# Designing a nanobody against XisI

The site on this cyanobacterial XisI protein poses a problem of mixed chemistry. Its helices and loops carry many acidic side chains, interspersed with nonpolar ones and a lysine. A binder has to cover this surface while paying the cost of drawing charged groups away from water.

Target sequence: MDTMMFYQNTVEKILKDYAEIPYSYGDIRQYVIVDAERTHFLLFNEGWNGKKRVHGVVTHVEIRDSKLWIHFDGTEDGITDELVTAGISKENIVLAFHPPQVRQHTGYAIA

Starting nanobody: EVQLVESGGGVVQPGGSLRLSCVASRITDPILSMAWYRQTPGNQRDWLATIRFTGRTYYADSVKGRFTVSRDNAKNTVYLQMNSLRPEDTALYYCRDTSNDYWGQGTLVTVSS

Here is the predicted structure of the unmutated complex.
Amino acid sequence: MDTMMFYQNTVEKILKDYAEIPYSYGDIRQYVIVDAERTHFLLFNEGWNGKKRVHGVVTHVEIRDSKLWIHFDGTEDGITDELVTAGISKENIVLAFHPPQVRQHTGYAIA
Amino acid sequence: EVQLVESGGGVVQPGGSLRLSCVASRITDPILSMAWYRQTPGNQRDWLATIRFTGRTYYADSVKGRFTVSRDNAKNTVYLQMNSLRPEDTALYYCRDTSNDYWGQGTLVTVSS
């Protein structure tokens, strides 16, 4: 399995595992959306909590320049540790939800 | 070809405790997420708890505060500590590798006086 395929499969697996955790309220489902090139992976929730519409991206990961760019992560504890535990080196993960000057202090890749 | 084997089920009185184990074997990739379910006759399997590879845990409201899931990654084992057991906890308990969608065979828990 080449590096690109390893990244694609790992991100998708982690997000799908997260999507399997039921909400305790409302009529809400979670699922993973992947673009045609398999470079963008979104954990998405959709449904209703009473009359309130629930519709949004929970997590967005892009594979770009042979690195994982985490653009948004609304999971309670984040997915970054899980990516590292699954075997993706910190130097190949960009915490893109931080401005670049903050990234230099995180131990992850700047770009 | 992951194989999951649950153990620790048995007969216990109301208010008692049991600890279930789920041992994973034939592992080629890390098991990222493990969950416990239970099933009563004539019903679908109910999700109880999930533990992720990092140790993060999630619980159904029905068992929160009474059940605790934990894992020992060195032994590829996940545990379910069940306290303050009630007759309605009587069920067949399954562990599941949610990453690869493998299920164990189940272990029976009976809570009766």
């Amino acid at each position: 399995m080449d590096t690109m395929m390893f990244y694609q499969n790992t991100v998708e697996k982690i997000l799908k595992d997260y999507a399997e955790i039921p909400y305790s309220y409302g009529d809400i489902r979670q699922y993973v959306i992947v673009d045609a090139e398999r470079t963008h992976f979104l954990l998405f929730n959709e449904g209703w909590n009473g009359k309130k519409r629930v519709h949004g991206v929970v997590t967005h990961v892009e594979i770009r320049d042979s690195k994982l760019w985490i653009h948004f992560d609304g999971t309670e504890d984040g997915i970054t540790d899980e990516l590292v535990t699954a075997g993706i080196s910190k130097e190949n993960i960009v915490l893109a939800f931080h401005p670049p000057q903050v990234r230099q202090h995180t131990g992850y890749a700047i770009a | 070809e992951v194989q999951l084997v649950e153990s620790g089920g048995g007969v216990v009185q109301p208010g008692g405790s049991l600890r279930l184990s789920c041992v994973a074997s034939r592992i080629t990739d890390p098991i990222l997420s493990m969950a416990w379910y239970r099933q009563t006759p004539g019903n679908q399997r109910d999700w109880l708890a999930t533990i992720r590879f990092t140790g993060r845990t999630y619980y159904a409201d029905s068992v929160k505060g009474r059940f605790t899931v934990s894992r020992d990654n060195a032994k590829n084992t996940v545990y379910l500590q069940m306290n303050s057991l009630r007759p309605e906890d009587t069920a067949l308990y399954y562990c599941r590798d949610t990453s690869n969608d493998y299920w164990g065979q189940g272990t029976l828990v009976t809570v009766s006086s």

All structures and binding outcomes here are computer predictions, and none is measured. Numbering is sequential along each chain and follows no antibody scheme.

At the start, the nanobody's CDR1 meets target K13 and D17, CDR2 reaches from target Y18 and I21 to the acidic D77, D81 and E82, and CDR3 engages target K13, D17 and E20. Every edit is made in the nanobody, and each mutant is compared with the reference, the best design so far.

## R52F

With R52F in CDR2, the modelled interface improves. The arginine lies against target Y18 and forms a salt bridge with E82, whereas phenylalanine rests on target D17, Y18, I21 and E82. Binder S33 also gains a hydrogen bond to target D17, and binder T54 bonds to target E82 and touches T85. Broader packing appears to outweigh the lost ion pair. The edit is kept.

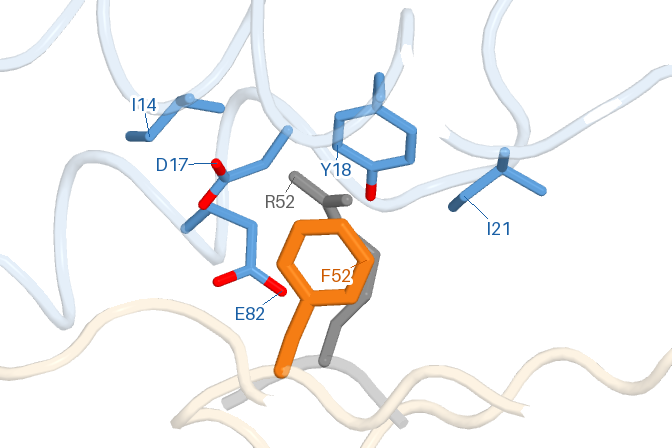
R52F, with the old side chain in gray, the new one in orange and target I14, D17, Y18, I21 and E82 in blue. Dashes in these pictures mark polar contacts in a single prediction; the text counts only contacts that most of the models share.

## R56N

R56N, also in CDR2, leaves the modelled interface about level. Arginine bonds to the backbone of target D77 and pairs with D81. Asparagine stays against target D77 and hydrogen-bonds to E82, while binder Y58 gains a bond to target D77. These neutral bonds may compensate for the missing charge. The reference retains R56.

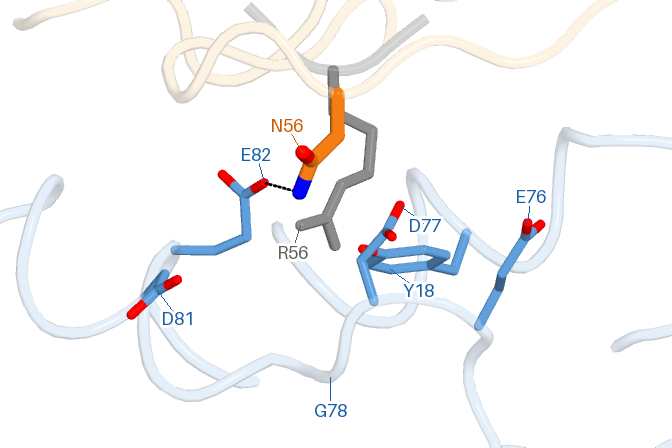
R56N beside target Y18, D77, D81 and E82.

## Y58I

The modelled interface deteriorates with the CDR2 edit Y58I. Tyrosine spans target Y18 and I21, but isoleucine reaches only I21, and binder R56 and T98 trade some packing for hydrogen bonds. A short, branched chain probably covers this patch less well than a ring, and Y58 stays.

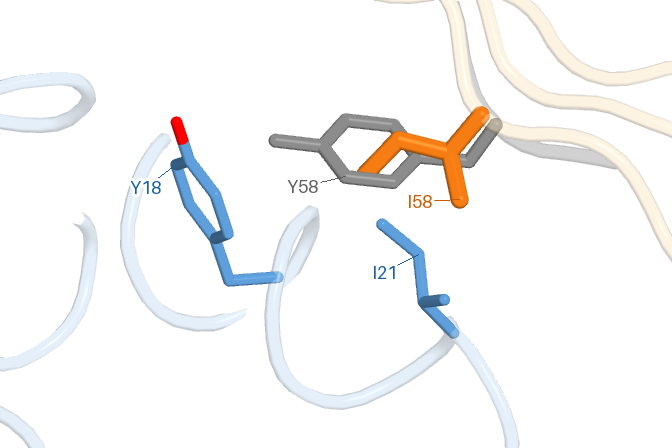
Y58I next to target Y18 and I21.

## T98I

In CDR3, T98I improves the modelled interface. Both side chains lie against target D17 and E20. Nearby, binder S99 gains a hydrogen bond to target K13 and loses its backbone bond to D17, while binder Y58 leaves target Y18. The contacts offer no clear explanation, though isoleucine may better cover the carbon portions of the two acids. The reference now carries R52F+T98I.

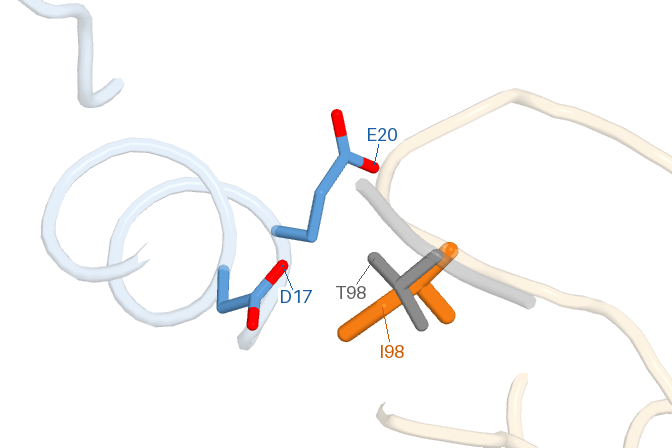
T98I against target D17 and E20.

## R56D

R56D makes the modelled interface deteriorate sharply. In this reference, arginine forms salt bridges with target D77, D81 and E82 and hydrogen bonds with Y18 and the G78 backbone. Aspartate loses all of these and puts a negative charge near target D81 and E82. Since neutral asparagine was tolerated earlier, repulsion is the likely cause. The edit is dropped.

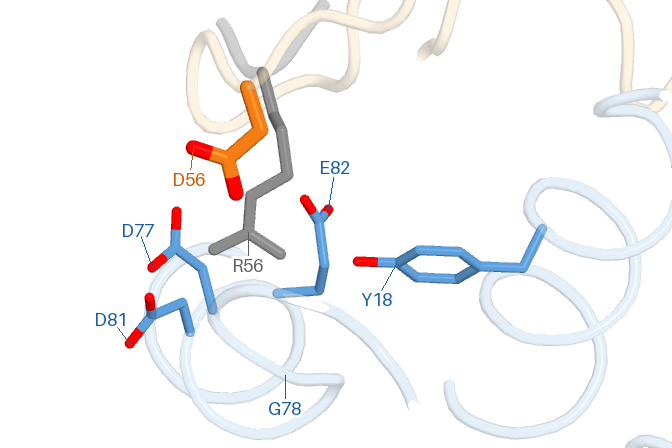
R56D among target Y18, D77, G78, D81 and E82.

## S33K

A large deterioration of the modelled interface follows S33K in CDR1. Serine hydrogen-bonds to target D17, an acid that might seem a natural partner for lysine. The mutant cannot be placed reliably on the target, however, so its contacts are unknown. Lack of room for the long chain is one possibility. S33 remains.

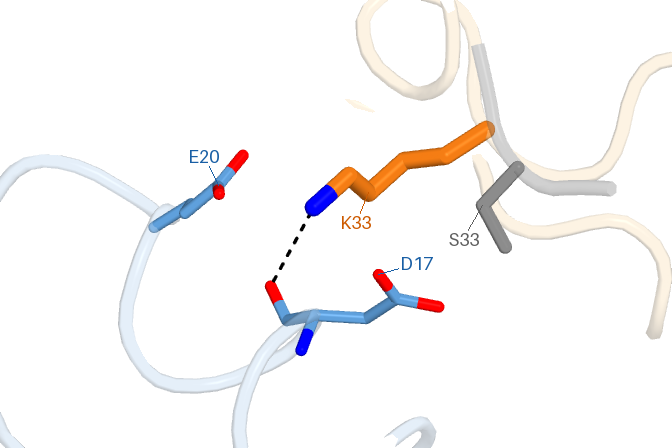
S33K with target D17 and E20.

## R56K

The modelled interface improves under R56K. Lysine preserves the hydrogen bonds to target Y18 and the G78 backbone, as well as the salt bridge to E82. It gives up the bridges to target D77 and D81, and packs against D81 and E82. Its compact charged tip may fit this spot better, a reminder that more salt bridges need not mean stronger predicted binding. R56K joins the reference.

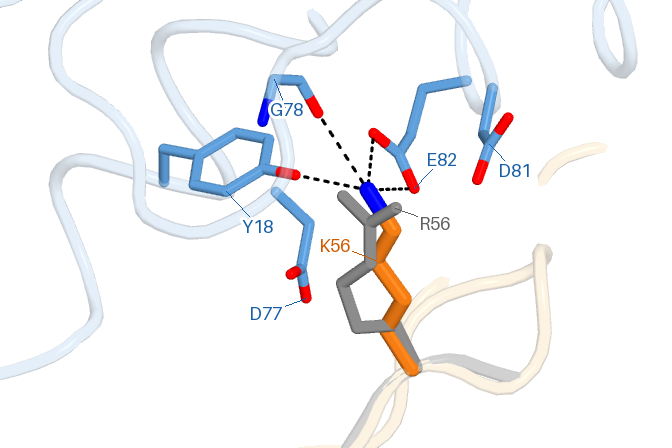
R56K near target Y18, D77, G78, D81 and E82.

## D29P

With D29P in CDR1, the modelled interface deteriorates. Aspartate only grazes target K13, and proline makes no lasting contact, so direct interactions explain little. Proline restricts the backbone and could alter the shape of the loop. The mutant is set aside.

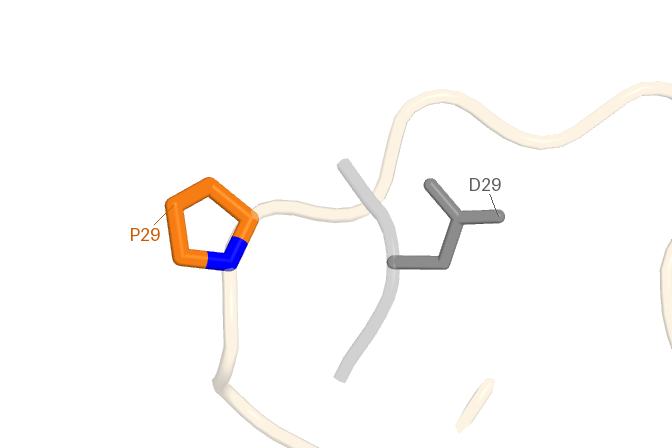
D29P, with the earlier binder overlaid on the new pose and no target residue near enough to draw.

## I98T

Restoring threonine through I98T makes the modelled interface deteriorate. The position still touches target D17 and E20. Binder I31, however, loses its hold on target K13 and A86, while binder L32, S33 and Y58 gain packing. The preference for isoleucine thus holds with K56 present, and I98 stays.

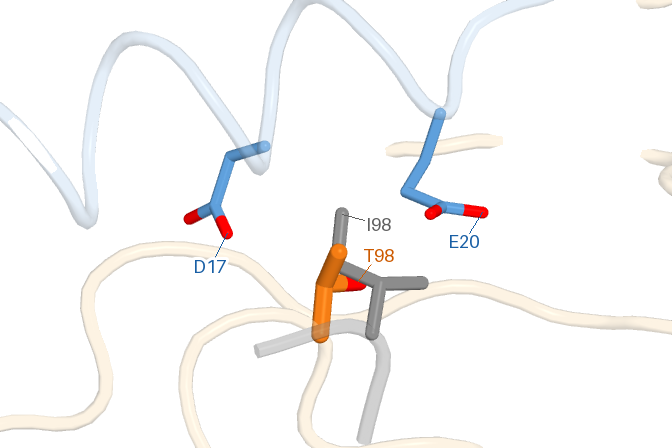
I98T alongside target D17 and E20.

## S99R

The modelled interface deteriorates greatly with S99R in CDR3. Serine hydrogen-bonds to both K13 and D17 of the target. Arginine loses those bonds and brings its positive charge close to that lysine, and binder I31 and K56 lose hydrogen bonds too. Local repulsion probably matters even on a largely acidic surface. The reference keeps S99.

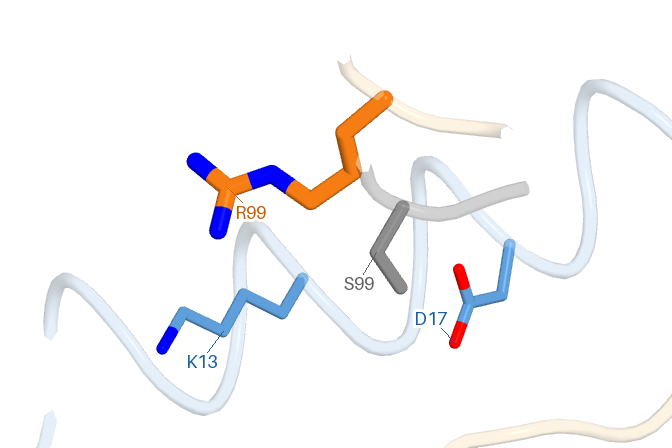
S99R facing target K13 and D17.

## R96N

R96N, another CDR3 edit, causes a steep deterioration in the modelled interface. Arginine forms a salt bridge with target E20, whereas the shorter, neutral asparagine finds no stable partner. Binder K56 also exchanges its hydrogen bonds to target Y18 and G78 for a bridge to D77. Charge, reach or both seem necessary, and R96 is retained.

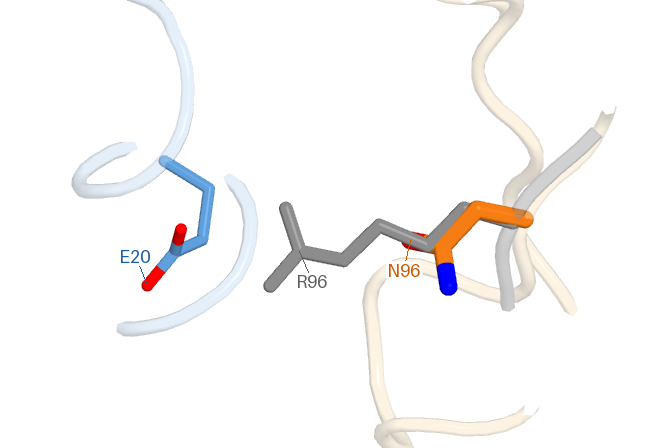
R96N opposite target E20.

## Y58I

When Y58I is made with I98 and K56 in place, the modelled interface deteriorates severely. Either side chain touches target I21, but in the mutant binder I31 loses its contacts with target K13 and A86. The ring may help set how the whole nanobody sits, although the local contacts do not explain the size of the drop. Y58 again stays.

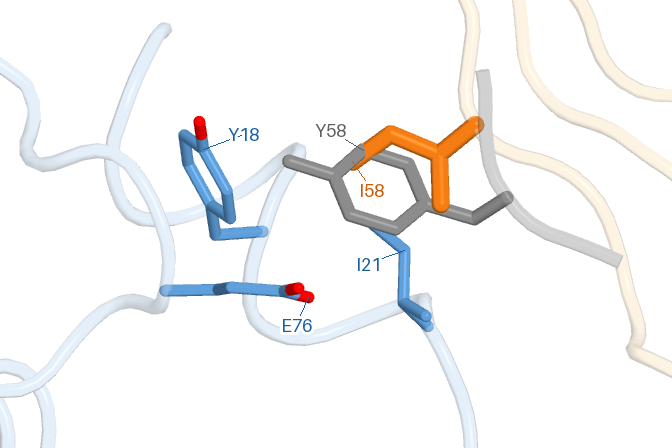
Y58I with target Y18, I21 and E76.

## F52M

The modelled interface is essentially unchanged by F52M. Methionine keeps the packing against target D17, Y18 and E82 and exchanges I21 for I14. Binder I31 loses its contacts, while binder S33, F53 and K56 gain others. A flexible nonpolar chain can apparently stand in for the ring, but the reference keeps F52.

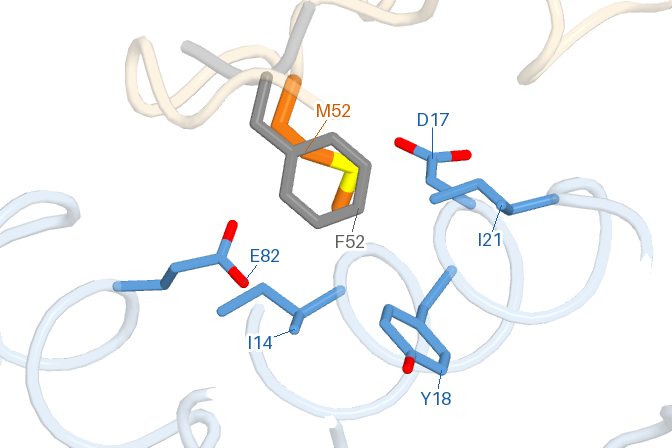
F52M amid target I14, D17, Y18, I21 and E82.

## F53Y

F53Y adds a hydroxyl in CDR2, and the modelled interface deteriorates sharply. Phenylalanine nestles among target I14, E82, T85 and A86, while tyrosine retains only T85. Binder I31 also disengages, despite new contacts elsewhere. The hydroxyl may be too bulky or too polar for this niche. The edit is discarded.

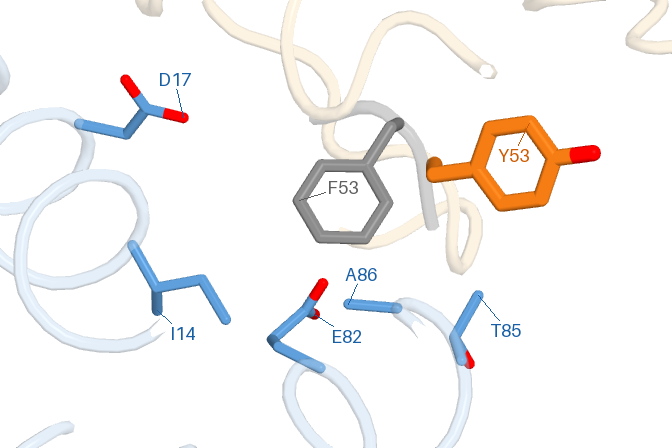
F53Y beside target I14, E82, T85 and A86.

## F53R

With F53R the modelled interface also deteriorates, though less steeply. Of the phenylalanine's partners, arginine likewise keeps only target T85, and binder I31 again loses contact. Both replacements suggest a niche that prefers a wholly nonpolar group, with flexible arginine perhaps easier to accommodate than rigid tyrosine. F53 remains.

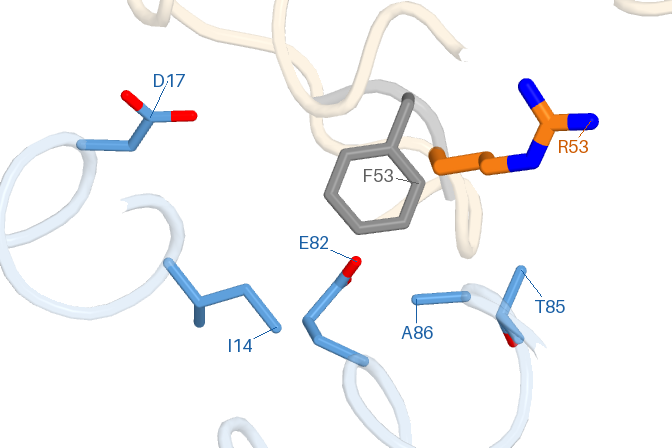
F53R near target I14, E82, T85 and A86.

## I31L

After I31L in CDR1, the modelled interface holds roughly steady. Leucine keeps the backbone hydrogen bond to target K13 but loses the packing against K13 and A86. Binder F52 and F53 shed some contacts as F53, K56 and Y58 form others, and these shifts may cancel. The reference retains I31.

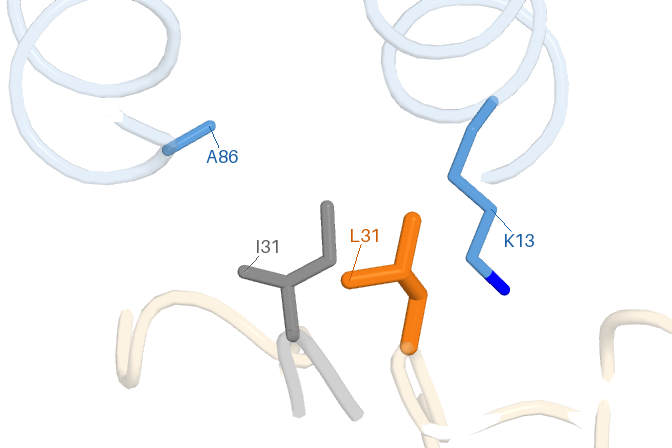
I31L next to target K13 and A86.

## F52Y

F52Y brings a large deterioration of the modelled interface. Phenylalanine sits against target D17, Y18, I21 and E82, but the tyrosine mutant yields no trustworthy pose for comparison. Since methionine is tolerated, the cost of fitting or burying a hydroxyl is a plausible cause. The edit is not kept.

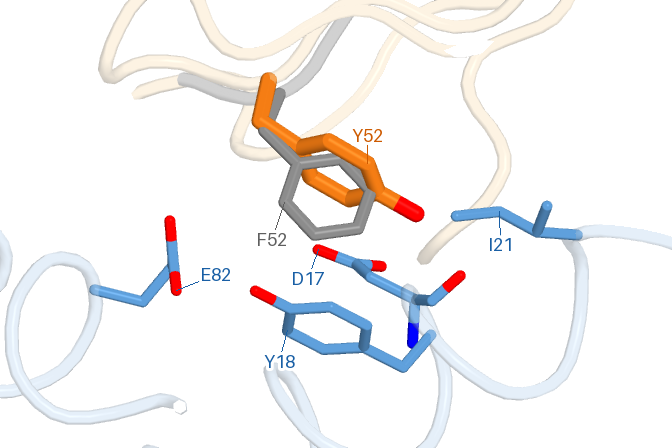
F52Y superimposed on the reference pose, with target D17, Y18, I21 and E82.

## R52F+R56K+T98I

The best design carries R52F+R56K+T98I. Its modelled interface is far better than that of the starting nanobody and is predicted with confidence.

Final sequence: EVQLVESGGGVVQPGGSLRLSCVASRITDPILSMAWYRQTPGNQRDWLATIFFTGKTYYADSVKGRFTVSRDNAKNTVYLQMNSLRPEDTALYYCRDISNDYWGQGTLVTVSS

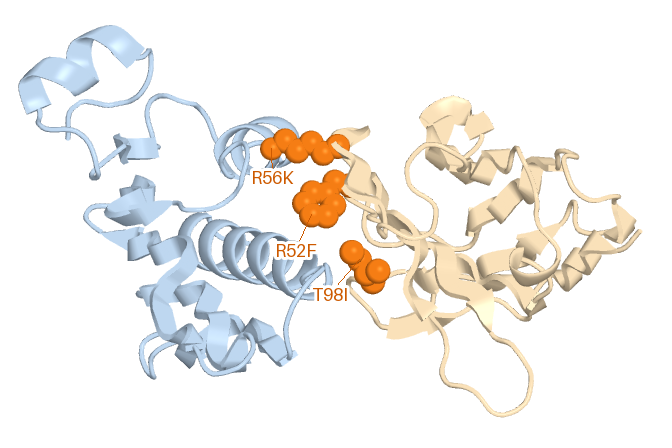
The whole final complex, with the target in pale blue, the binder in pale orange and the side chains of R52F+R56K+T98I as orange spheres.

## What this target wants from a binder

The predictions favor a nonpolar core in CDR2, despite the site's many acids. Binder position 52 takes phenylalanine or methionine against target Y18 and its neighbors, and binder F53 suits the niche between target I14, E82, T85 and A86. Binder Y58 and the unedited framework residue W47 cover target I21. At binder position 98, isoleucine is preferred to threonine, while position 31 accepts isoleucine or leucine.

Around this core, the predictions favor polar groups matched to their immediate partners: binder K56 at target E82, Y18 and G78, binder R96 at target E20, and the small binder residues S33 and S99 at target D17. They disfavor a negative charge at binder position 56, long basic chains at 33 or 99, tyrosine or arginine at 52 or 53, isoleucine at 58, asparagine at 96 and proline at 29.